How can a protein grip a surface where oily side chains, charged groups and the polar backbone of a strand lie side by side? Whatever displaces water there must also satisfy the groups that water leaves behind. That is the problem facing a nanobody on the N-terminal part of an L-threonine dehydrogenase from Bacilli.

Target sequence: MHKVMVTGCLGQIGSELVTQLRAQNGVDSVIATDIRRPDHNETVESGPFEVLDVTDYDRMLKIATDYQVDTLIHLAALLSAVAEERP

Starting nanobody: QVQLQESGGGLVQPGGSLRLSCAASGDGFDEYSMGWYRQAPGHQRELVAVKISDDLTYYTESVKGRFTISRDNARKMVYLQMNSLKPEDTAVYYCNAQNLVIRLDNLRGDDYWGQGTQVTVSS

Computed backbone of the complex, before any changes:
């Protein structure tokens, strides 16, 4: 089974894509991550989730090792692309 | 490194259609997730559509069912078909290439933008 880590999973884009990926490939194929953990959220509750600040490289590697992930879907970069347009 | 050039913008009446094109040149086109963003005056630039991988495509809610992103890897082209256009779709549209699907043994963070093409939807 190919497993992916998704960053920024609680945003509008991330929540939709995690749901889509889990439906396509199975709940356990996606490790959803975000800097926040809300109390009630379908993405957090529907499968594997970890709190991650994407600047914390050591924690990112630990999550990837623990869940046997080889691929990152870096949706936090989409949020950064919007922010980079604003000087 | 990739360079992006948008075309196909213009003035169109509500309900009309336009097809935007983005021509890529340079190396590595196949490695990028390709997307379209837009920015209206007084607003932040927002994501319209992104083809994250061959099997993963996202559209912002306001364009679902009306806009379609596609890519032609052989010709290094990306398209945005825009149907049922509304005045709210008026904006400068930007083509974007990013590393969104990243192998953990080869981390990359490239981000490239075109110059933009104006779409105006007006009666």
């Amino acid at each position: 089974m190919h497993k992916v880590m998704v960053t920024g999973c609680l945003g509008q884009i991330g929540s939709e894509l995690v749901t889509q990926l889990r439906a396509q490939n199975g709940v356990d194929s996606v490790i959803a991550t975000d800097i926040r953990r809300p109390d009630h959220n379908e993405t957090v509750e529907s499968g594997p989730f970890e709190v991650l600040d994407v600047t914390d490289y050591d924690r990112m590697l630990k999550i990837a090792t623990d869940y046997q992930v080889d691929t990152l879907i870096h949706l936090a970069a989409l949020l950064s692309a919007v922010a980079e347009e604003r000087p | 490194q990739v360079q992006l050039q948008e075309s196909g913008g213009g003035l169109v009446q509500p309900g009309g259609s336009l097809r935007l094109s983005c021509a890529a040149s340079g190396d590595g086109f196949d490695e990028y997730s390709m997307g379209w963003y837009r920015q209206a005056p007084g607003h932040q630039r927002e994501l319209v559509a992104v083809k994250i991988s061959d099997d993963l495509t996202y559209y912002t809610e306001s364009v679902k069912g009306r806009f379609t992103i596609s890519r032609d890897n052989a010709r290094k082209m990306v398209y945005l078909q825009m149907n049922s256009l509304k005045p709210e779709d008026t904006a400068v549209y930007y083509c974007n290439a990013q590393n969104l699907v990243i192998r953990l043994d080869n981390l990359r963070g490239d981000d490239y933008w075109g110059q933009g093409t104006q779409v105006t939807v007006s009666s």

All the structures and binding effects here are computed, and none is measured. Numbering runs sequentially along each chain and follows no antibody scheme. Each round swaps nanobody residues in the baseline, the best design so far. At the start, the nanobody's CDR2 loop lies against the target helix around Leu17, and its CDR3 loop follows the target strand around Leu72.

Q: What does phenylalanine in place of Leu104 do in CDR3?

A: It is predicted to destabilize the complex. Leucine rests against target Val69 and Asp70, with a backbone hydrogen bond to the latter. The variant cannot be placed reliably, so contacts offer no explanation. The starting design remains the baseline.

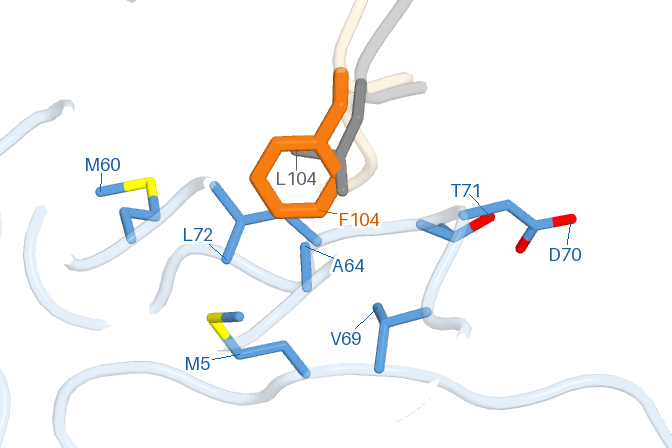
Phenylalanine (new, orange) in place of Leu104 (old, gray), with target residues including Val69 and Asp70 in blue. Dashes in these pictures mark polar contacts in a single prediction; the description keeps to bonds found in a majority of the models.

Q: And phenylalanine in place of Leu56, in CDR2?

A: This swap is predicted to stabilize the complex. Leucine touches target Leu17, Gln20 and Leu21, while the ring covers Glu16, Leu17 and Gln20. Nanobody Asp55 gains a backbone hydrogen bond to target Gln20, and nanobody Tyr58 reaches target Gln12, suggesting that the broader side chain seats the loop better. Phe56 joins the baseline.

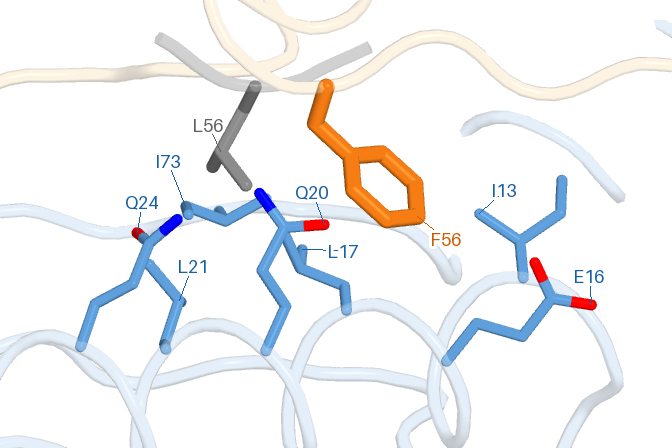
Phenylalanine in place of Leu56, beside target Glu16, Leu17, Gln20 and Leu21.

Q: What about methionine in place of Ile102 together with phenylalanine in place of Leu104, both in CDR3?

A: The pair is predicted to stabilize the complex, and both swaps carry forward. Met102 keeps the backbone bond to target Leu72 and the contact with His74, but stops packing against Leu72. Phe104 retains leucine's contacts and adds target Met5, Met60, Leu61, Ala64, Thr71 and Leu72, a largely hydrophobic pocket suited to a ring. Flexible methionine may make room for it, but position 56 also differs from the first round, so the credit cannot be assigned.

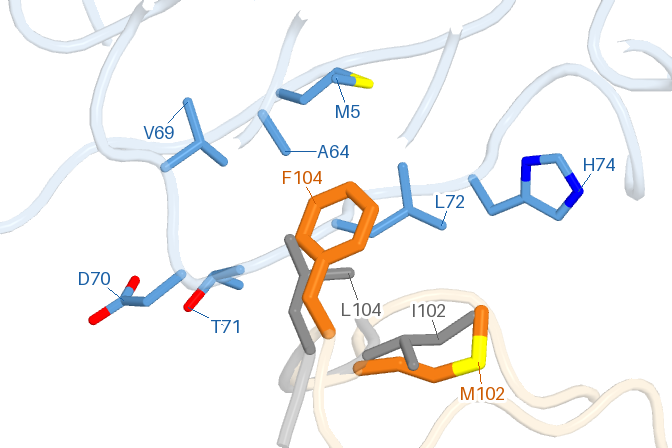
Methionine in place of Ile102 and phenylalanine in place of Leu104, with target Met5, Ala64, Leu72 and His74.

Q: What follows from glutamate in place of Asp55 in CDR2 and serine in place of Leu107 in CDR3?

A: A large destabilization is predicted. In the baseline, Asp55 bonds to target Gln20, and Leu107 leans on target Tyr57 and Leu72. The variant has no trustworthy modelled arrangement, so lost hydrophobic cover at 107 is only a possible cause.

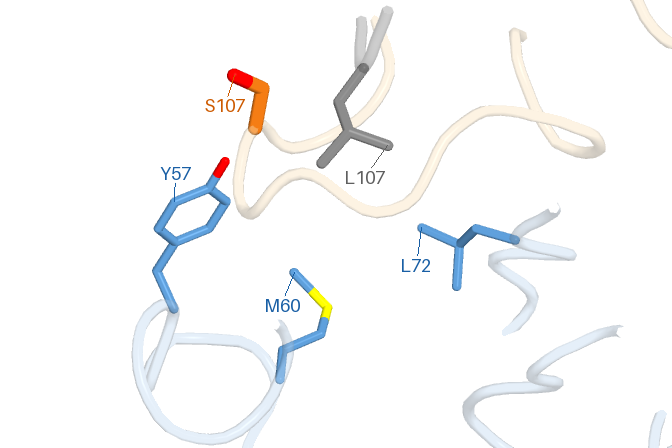
Serine in place of Leu107, laid onto the earlier design's pose, near target Tyr57, Met60 and Leu72.

Q: How about leucine in place of Phe56 and arginine in place of Phe104?

A: These are predicted to destabilize the complex severely. They remove the rings from the target's Leu17 helix and Met60 pocket, and where the variant sits is uncertain. Arginine's charge would presumably be costly to bury, though this round cannot separate the swaps.

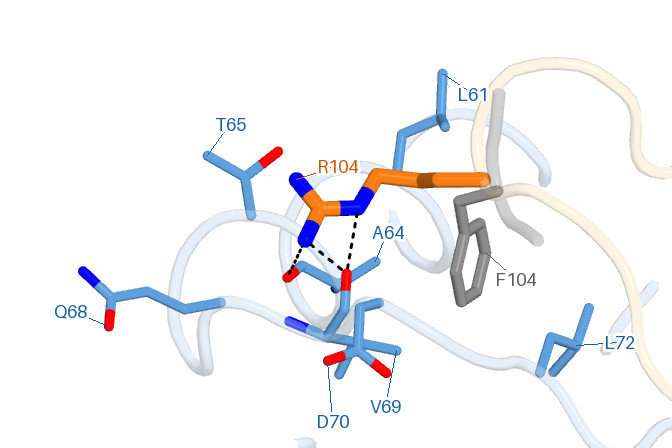
Arginine in place of Phe104, with target Leu61, Ala64, Val69 and Asp70.

Q: What does lysine in place of Phe104 do alone?

A: The complex is predicted to be strongly destabilized. Lysine gives up the pocket and only grazes target Asp70, which also loses its salt bridge to nanobody Arg103. A charged tip apparently cannot stand in for a ring among these oily residues.

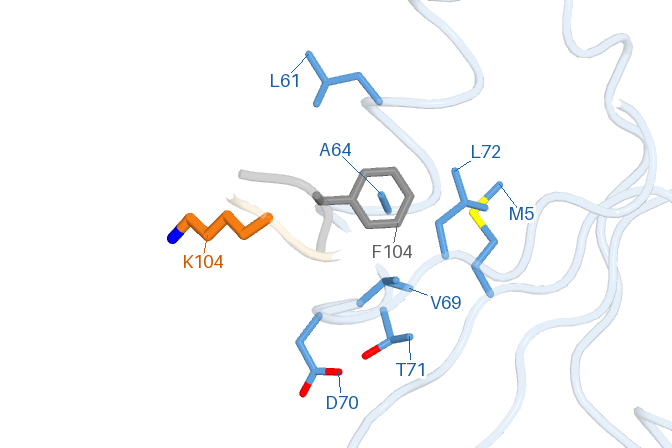
Lysine in place of Phe104, with target Met5, Leu61, Asp70 and Leu72.

Q: Elsewhere in CDR3, what of leucine in place of Gln98 and phenylalanine in place of Val101?

A: Together they are predicted to destabilize the complex greatly. Leu98 settles against target Ala77 and Leu78, which glutamine only brushes, and Phe101 meets target Ile73 as valine does. Yet nanobody Leu47, Phe56 and Tyr58 lose contact with target Ile13, Gln20 and Glu16, respectively. Extra bulk in one loop may shift the whole binder.

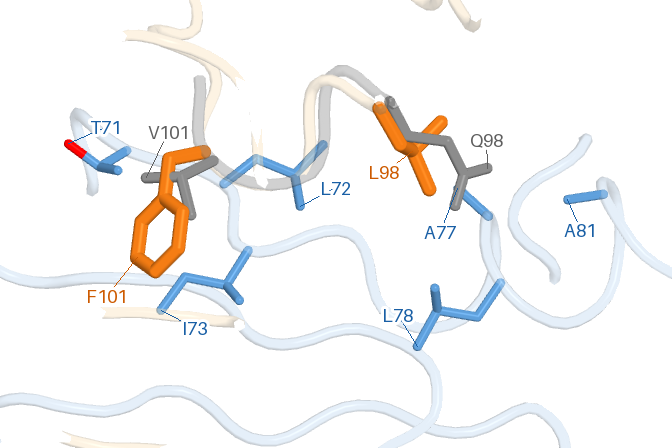
Leucine in place of Gln98 and phenylalanine in place of Val101, near target Ile73, Ala77 and Leu78.

Q: What happens with asparagine in place of Leu100, also in CDR3?

A: The prediction is a sharp destabilization. The backbone bond to target His74 survives, and asparagine adds its own bond to that backbone, but the packing against target Leu78 disappears. Since the side chains are similar in size, hydrophobic character seems to be what matters.

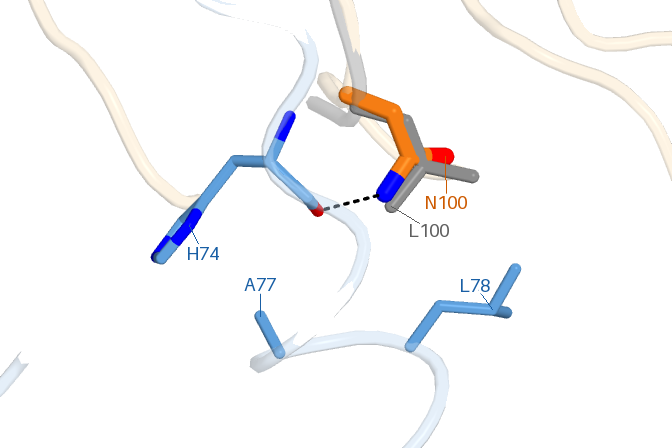
Asparagine in place of Leu100, beside target His74, Ala77 and Leu78.

Q: And leucine in place of Phe56, by itself?

A: This reversal is predicted to destabilize the complex heavily. Where the ring spans target Glu16, Leu17 and Gln20, leucine now reaches only Leu17. As in the second round, this helix appears to prefer a broad, flat partner.

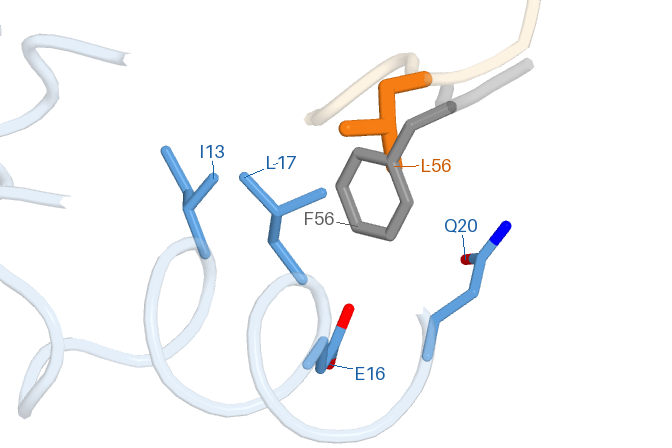
Leucine in place of Phe56, with target Glu16, Leu17 and Gln20.

Q: How does phenylalanine in place of Leu107 fare?

A: It is predicted to destabilize the complex. The ring meets the same target residues as leucine, Tyr57 and Leu72, while nanobody Arg103 loses its salt bridge to target Asp70. The added volume may disturb CDR3 without finding a new partner.

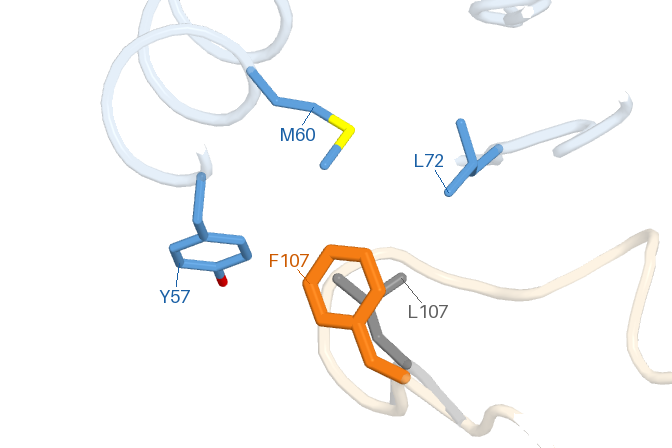
Phenylalanine in place of Leu107, near target Tyr57, Met60 and Leu72.

Q: What about isoleucine in place of Gln98?

A: Predicted stability is essentially unchanged, and the baseline stands. Glutamine skims target Ala77 and Leu78, whereas isoleucine presses on Ala77. Nanobody Leu47, in the framework, loses target Ile13, so gain and loss may cancel.

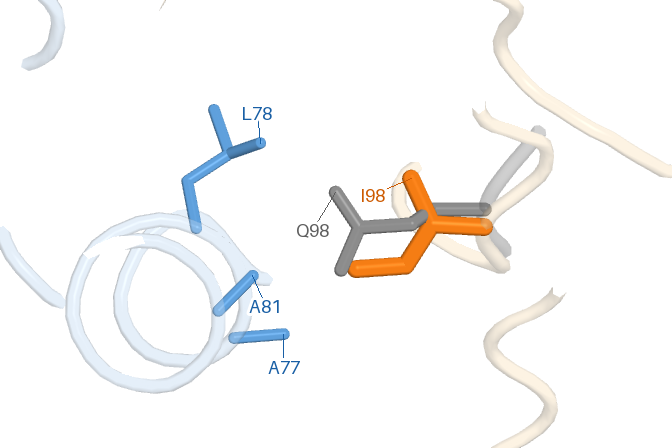
Isoleucine in place of Gln98, beside target Ala77, Leu78 and Ala81.

Q: What if CDR3 carries threonine in place of Met102 and tryptophan in place of Asp111?

A: Strong destabilization is predicted. Unlike aspartate, which has no steady partner, tryptophan reaches target Ala77, Leu79 and Glu84. Threonine keeps the backbone bond to target Leu72 but loses His74, and target Asp70 loses both its salt bridge and its backbone bond to CDR3. The new contacts seemingly cannot repay a loosened strand.

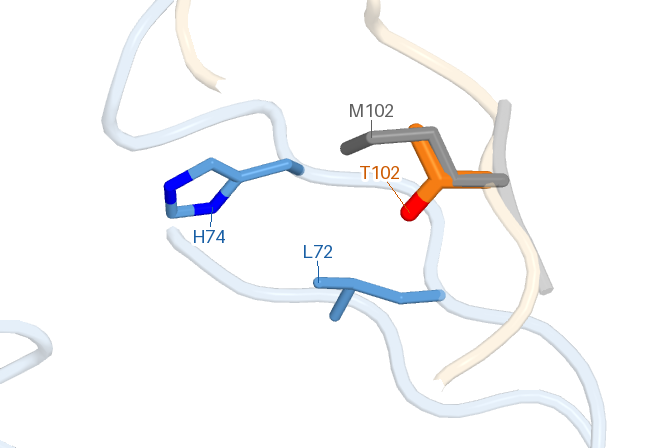
Threonine in place of Met102, with target Leu72 and His74.

Q: What comes of leucine in place of Tyr58, in CDR2, with phenylalanine in place of Leu107?

A: They are predicted to destabilize the complex greatly. Tyrosine hydrogen-bonds to target Gln12 and lies across Gln12, Ile13 and Glu16, while leucine keeps only Ile13. Phe107 holds target Leu72 but loses Tyr57. Because Phe107 alone costs less, removing the tyrosine probably adds to the damage.

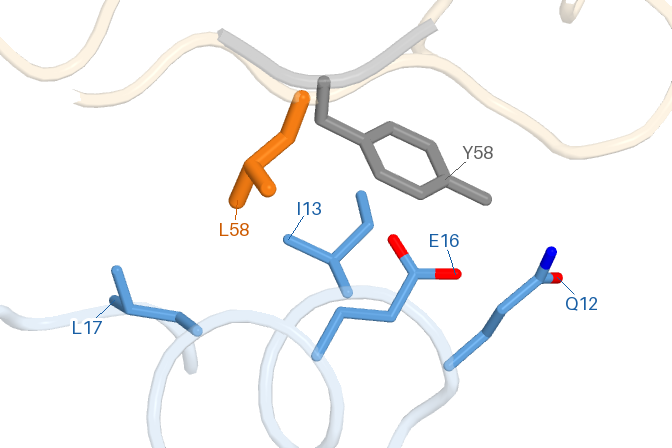
Leucine in place of Tyr58, near target Gln12, Ile13 and Glu16.

Q: Within CDR2, what of tryptophan in place of Val50 and aspartate in place of Tyr58?

A: The complex is predicted to be destabilized. Tryptophan finds target Leu78, where valine has no lasting contact. Aspartate keeps target Ile13 but loses tyrosine's other contacts and brings a negative charge near target Glu16, so repulsion may contribute.

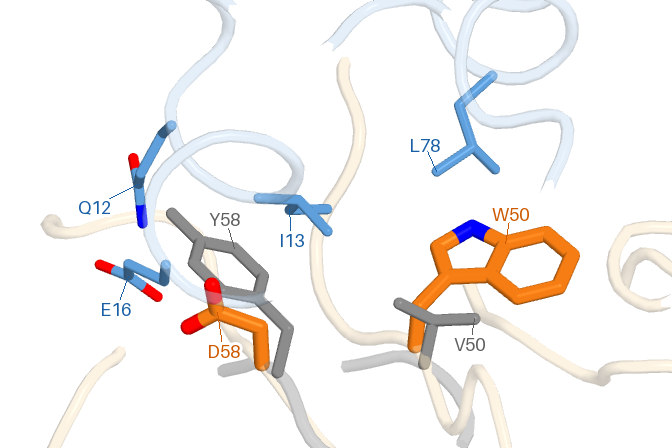
Tryptophan in place of Val50 and aspartate in place of Tyr58, with target Ile13, Glu16 and Leu78.

Q: What does lysine in place of Arg103 do in CDR3?

A: It is predicted to leave stability about level, so arginine stays. Lysine preserves the salt bridge to target Asp70 and adds a hydrogen bond to Thr71. Either positive side chain seems to serve.

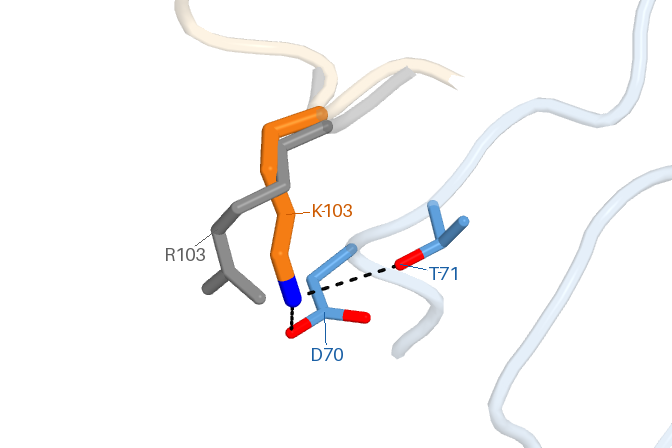
Lysine in place of Arg103, beside target Asp70 and Thr71.

Q: And phenylalanine in place of Ile52, in CDR2?

A: This swap is predicted to destabilize the complex. Isoleucine hardly reaches target Ile13, Ile73 and Leu75, whereas the ring sits against all of them and Leu78. These contacts look favorable and do not explain the result.

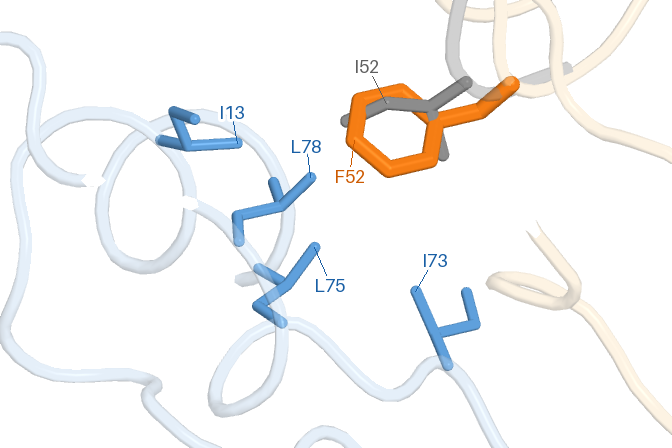
Phenylalanine in place of Ile52, among target Ile13, Ile73, Leu75 and Leu78.

Q: How do glycine in place of Gln98 and leucine in place of Met102 fare?

A: They are predicted to destabilize the complex by a wide margin. Glycine loses glutamine's faint contacts. Leucine keeps the backbone bond but packs against target Leu72 instead of His74, and its neighbors Val101 and Arg103 lose target Ile73 and Asp70. Either glycine's flexibility or leucine's branching could unsettle the loop.

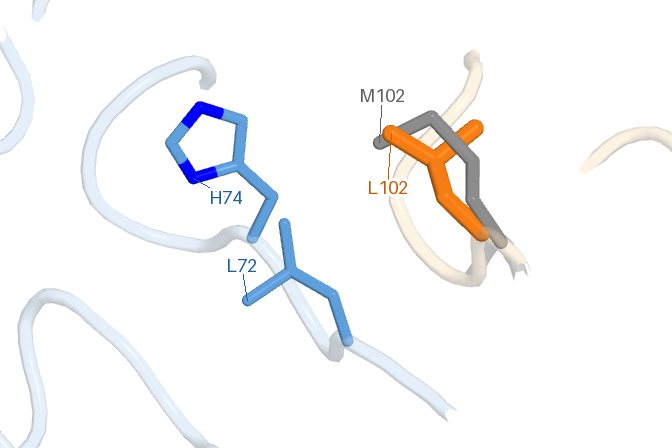
Leucine in place of Met102, with target Leu72 and His74.

Q: What about isoleucine in place of Gln98 with valine in place of Leu100?

A: Little change in stability is predicted, and neither swap is kept. Ile98 lies more firmly on target Ala77 and Leu78. Valine retains target Leu78 and the His74 backbone bond and adds Ile73, while nanobody Leu47 loses target Ile13. Set beside asparagine, this suggests that position 100 can shrink if it stays hydrophobic.

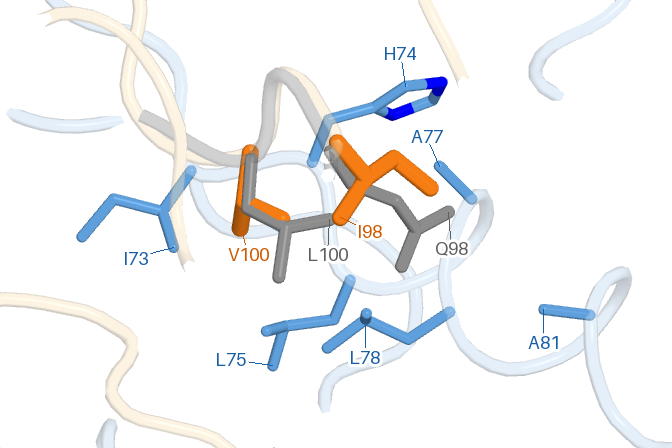
Isoleucine in place of Gln98 and valine in place of Leu100, near target Ile73, His74, Ala77 and Leu78.

Q: What happens with lysine in place of Tyr58 and asparagine in place of Arg103?

A: The pair is predicted to destabilize the complex. Lysine keeps target Ile13 and Glu16 and forms a salt bridge with the latter, but loses Gln12. Asparagine gives up the bridge to target Asp70, only brushing it and Thr71. The new charge pair apparently falls short of covering those losses.

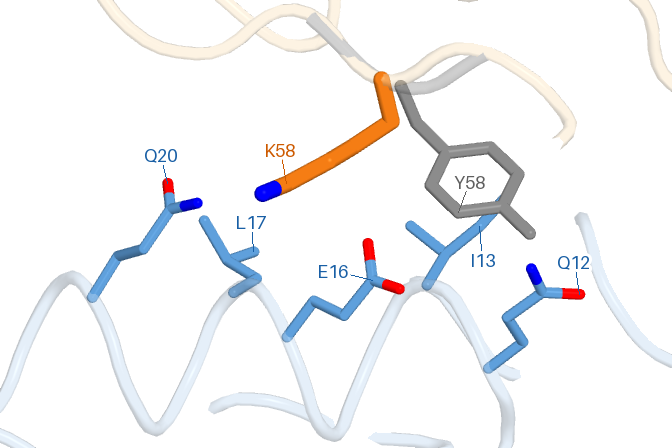
Lysine in place of Tyr58, beside target Gln12, Ile13 and Glu16.

The best design overall is the baseline from the third round, carrying Phe56, Met102 and Phe104. Its complex is predicted to be far more stable than the starting one, with moderate confidence in the modelled interface.

Final nanobody: QVQLQESGGGLVQPGGSLRLSCAASGDGFDEYSMGWYRQAPGHQRELVAVKISDDFTYYTESVKGRFTISRDNARKMVYLQMNSLKPEDTAVYYCNAQNLVMRFDNLRGDDYWGQGTQVTVSS

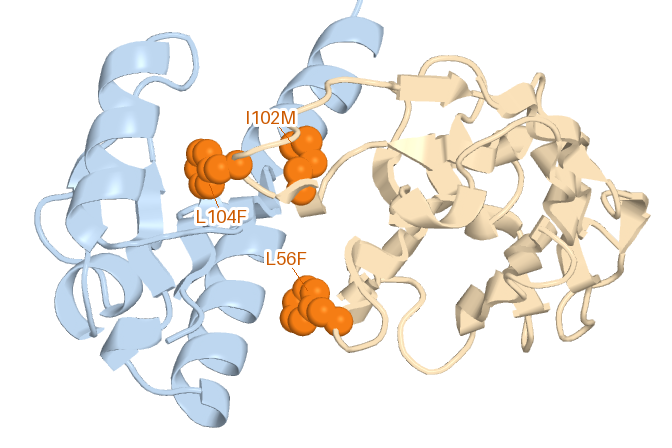
The whole final complex, with the target pale blue, the nanobody pale orange and side chains that differ from the start as orange spheres.

So what does this target want? The predictions favor a CDR3 whose backbone pairs with target Asp70, Leu72 and His74. Along it they favor an aliphatic residue at 100 against target Leu78, a positive charge at 103 facing target Asp70, leucine at 107, and phenylalanine at 104 in the hydrophobic pocket, at least alongside Met102 and Phe56. In CDR2, they favor aromatic Phe56 and Tyr58 across the target helix from Gln12 to Gln20.

They disfavor positive charge at 104, a polar side chain at 100, and extra bulk at 52 or 107. Variants lacking Tyr58 also fare poorly, though each carries a second swap. Above all, they discourage new contacts that come at the expense of the hold on the helix or the strand.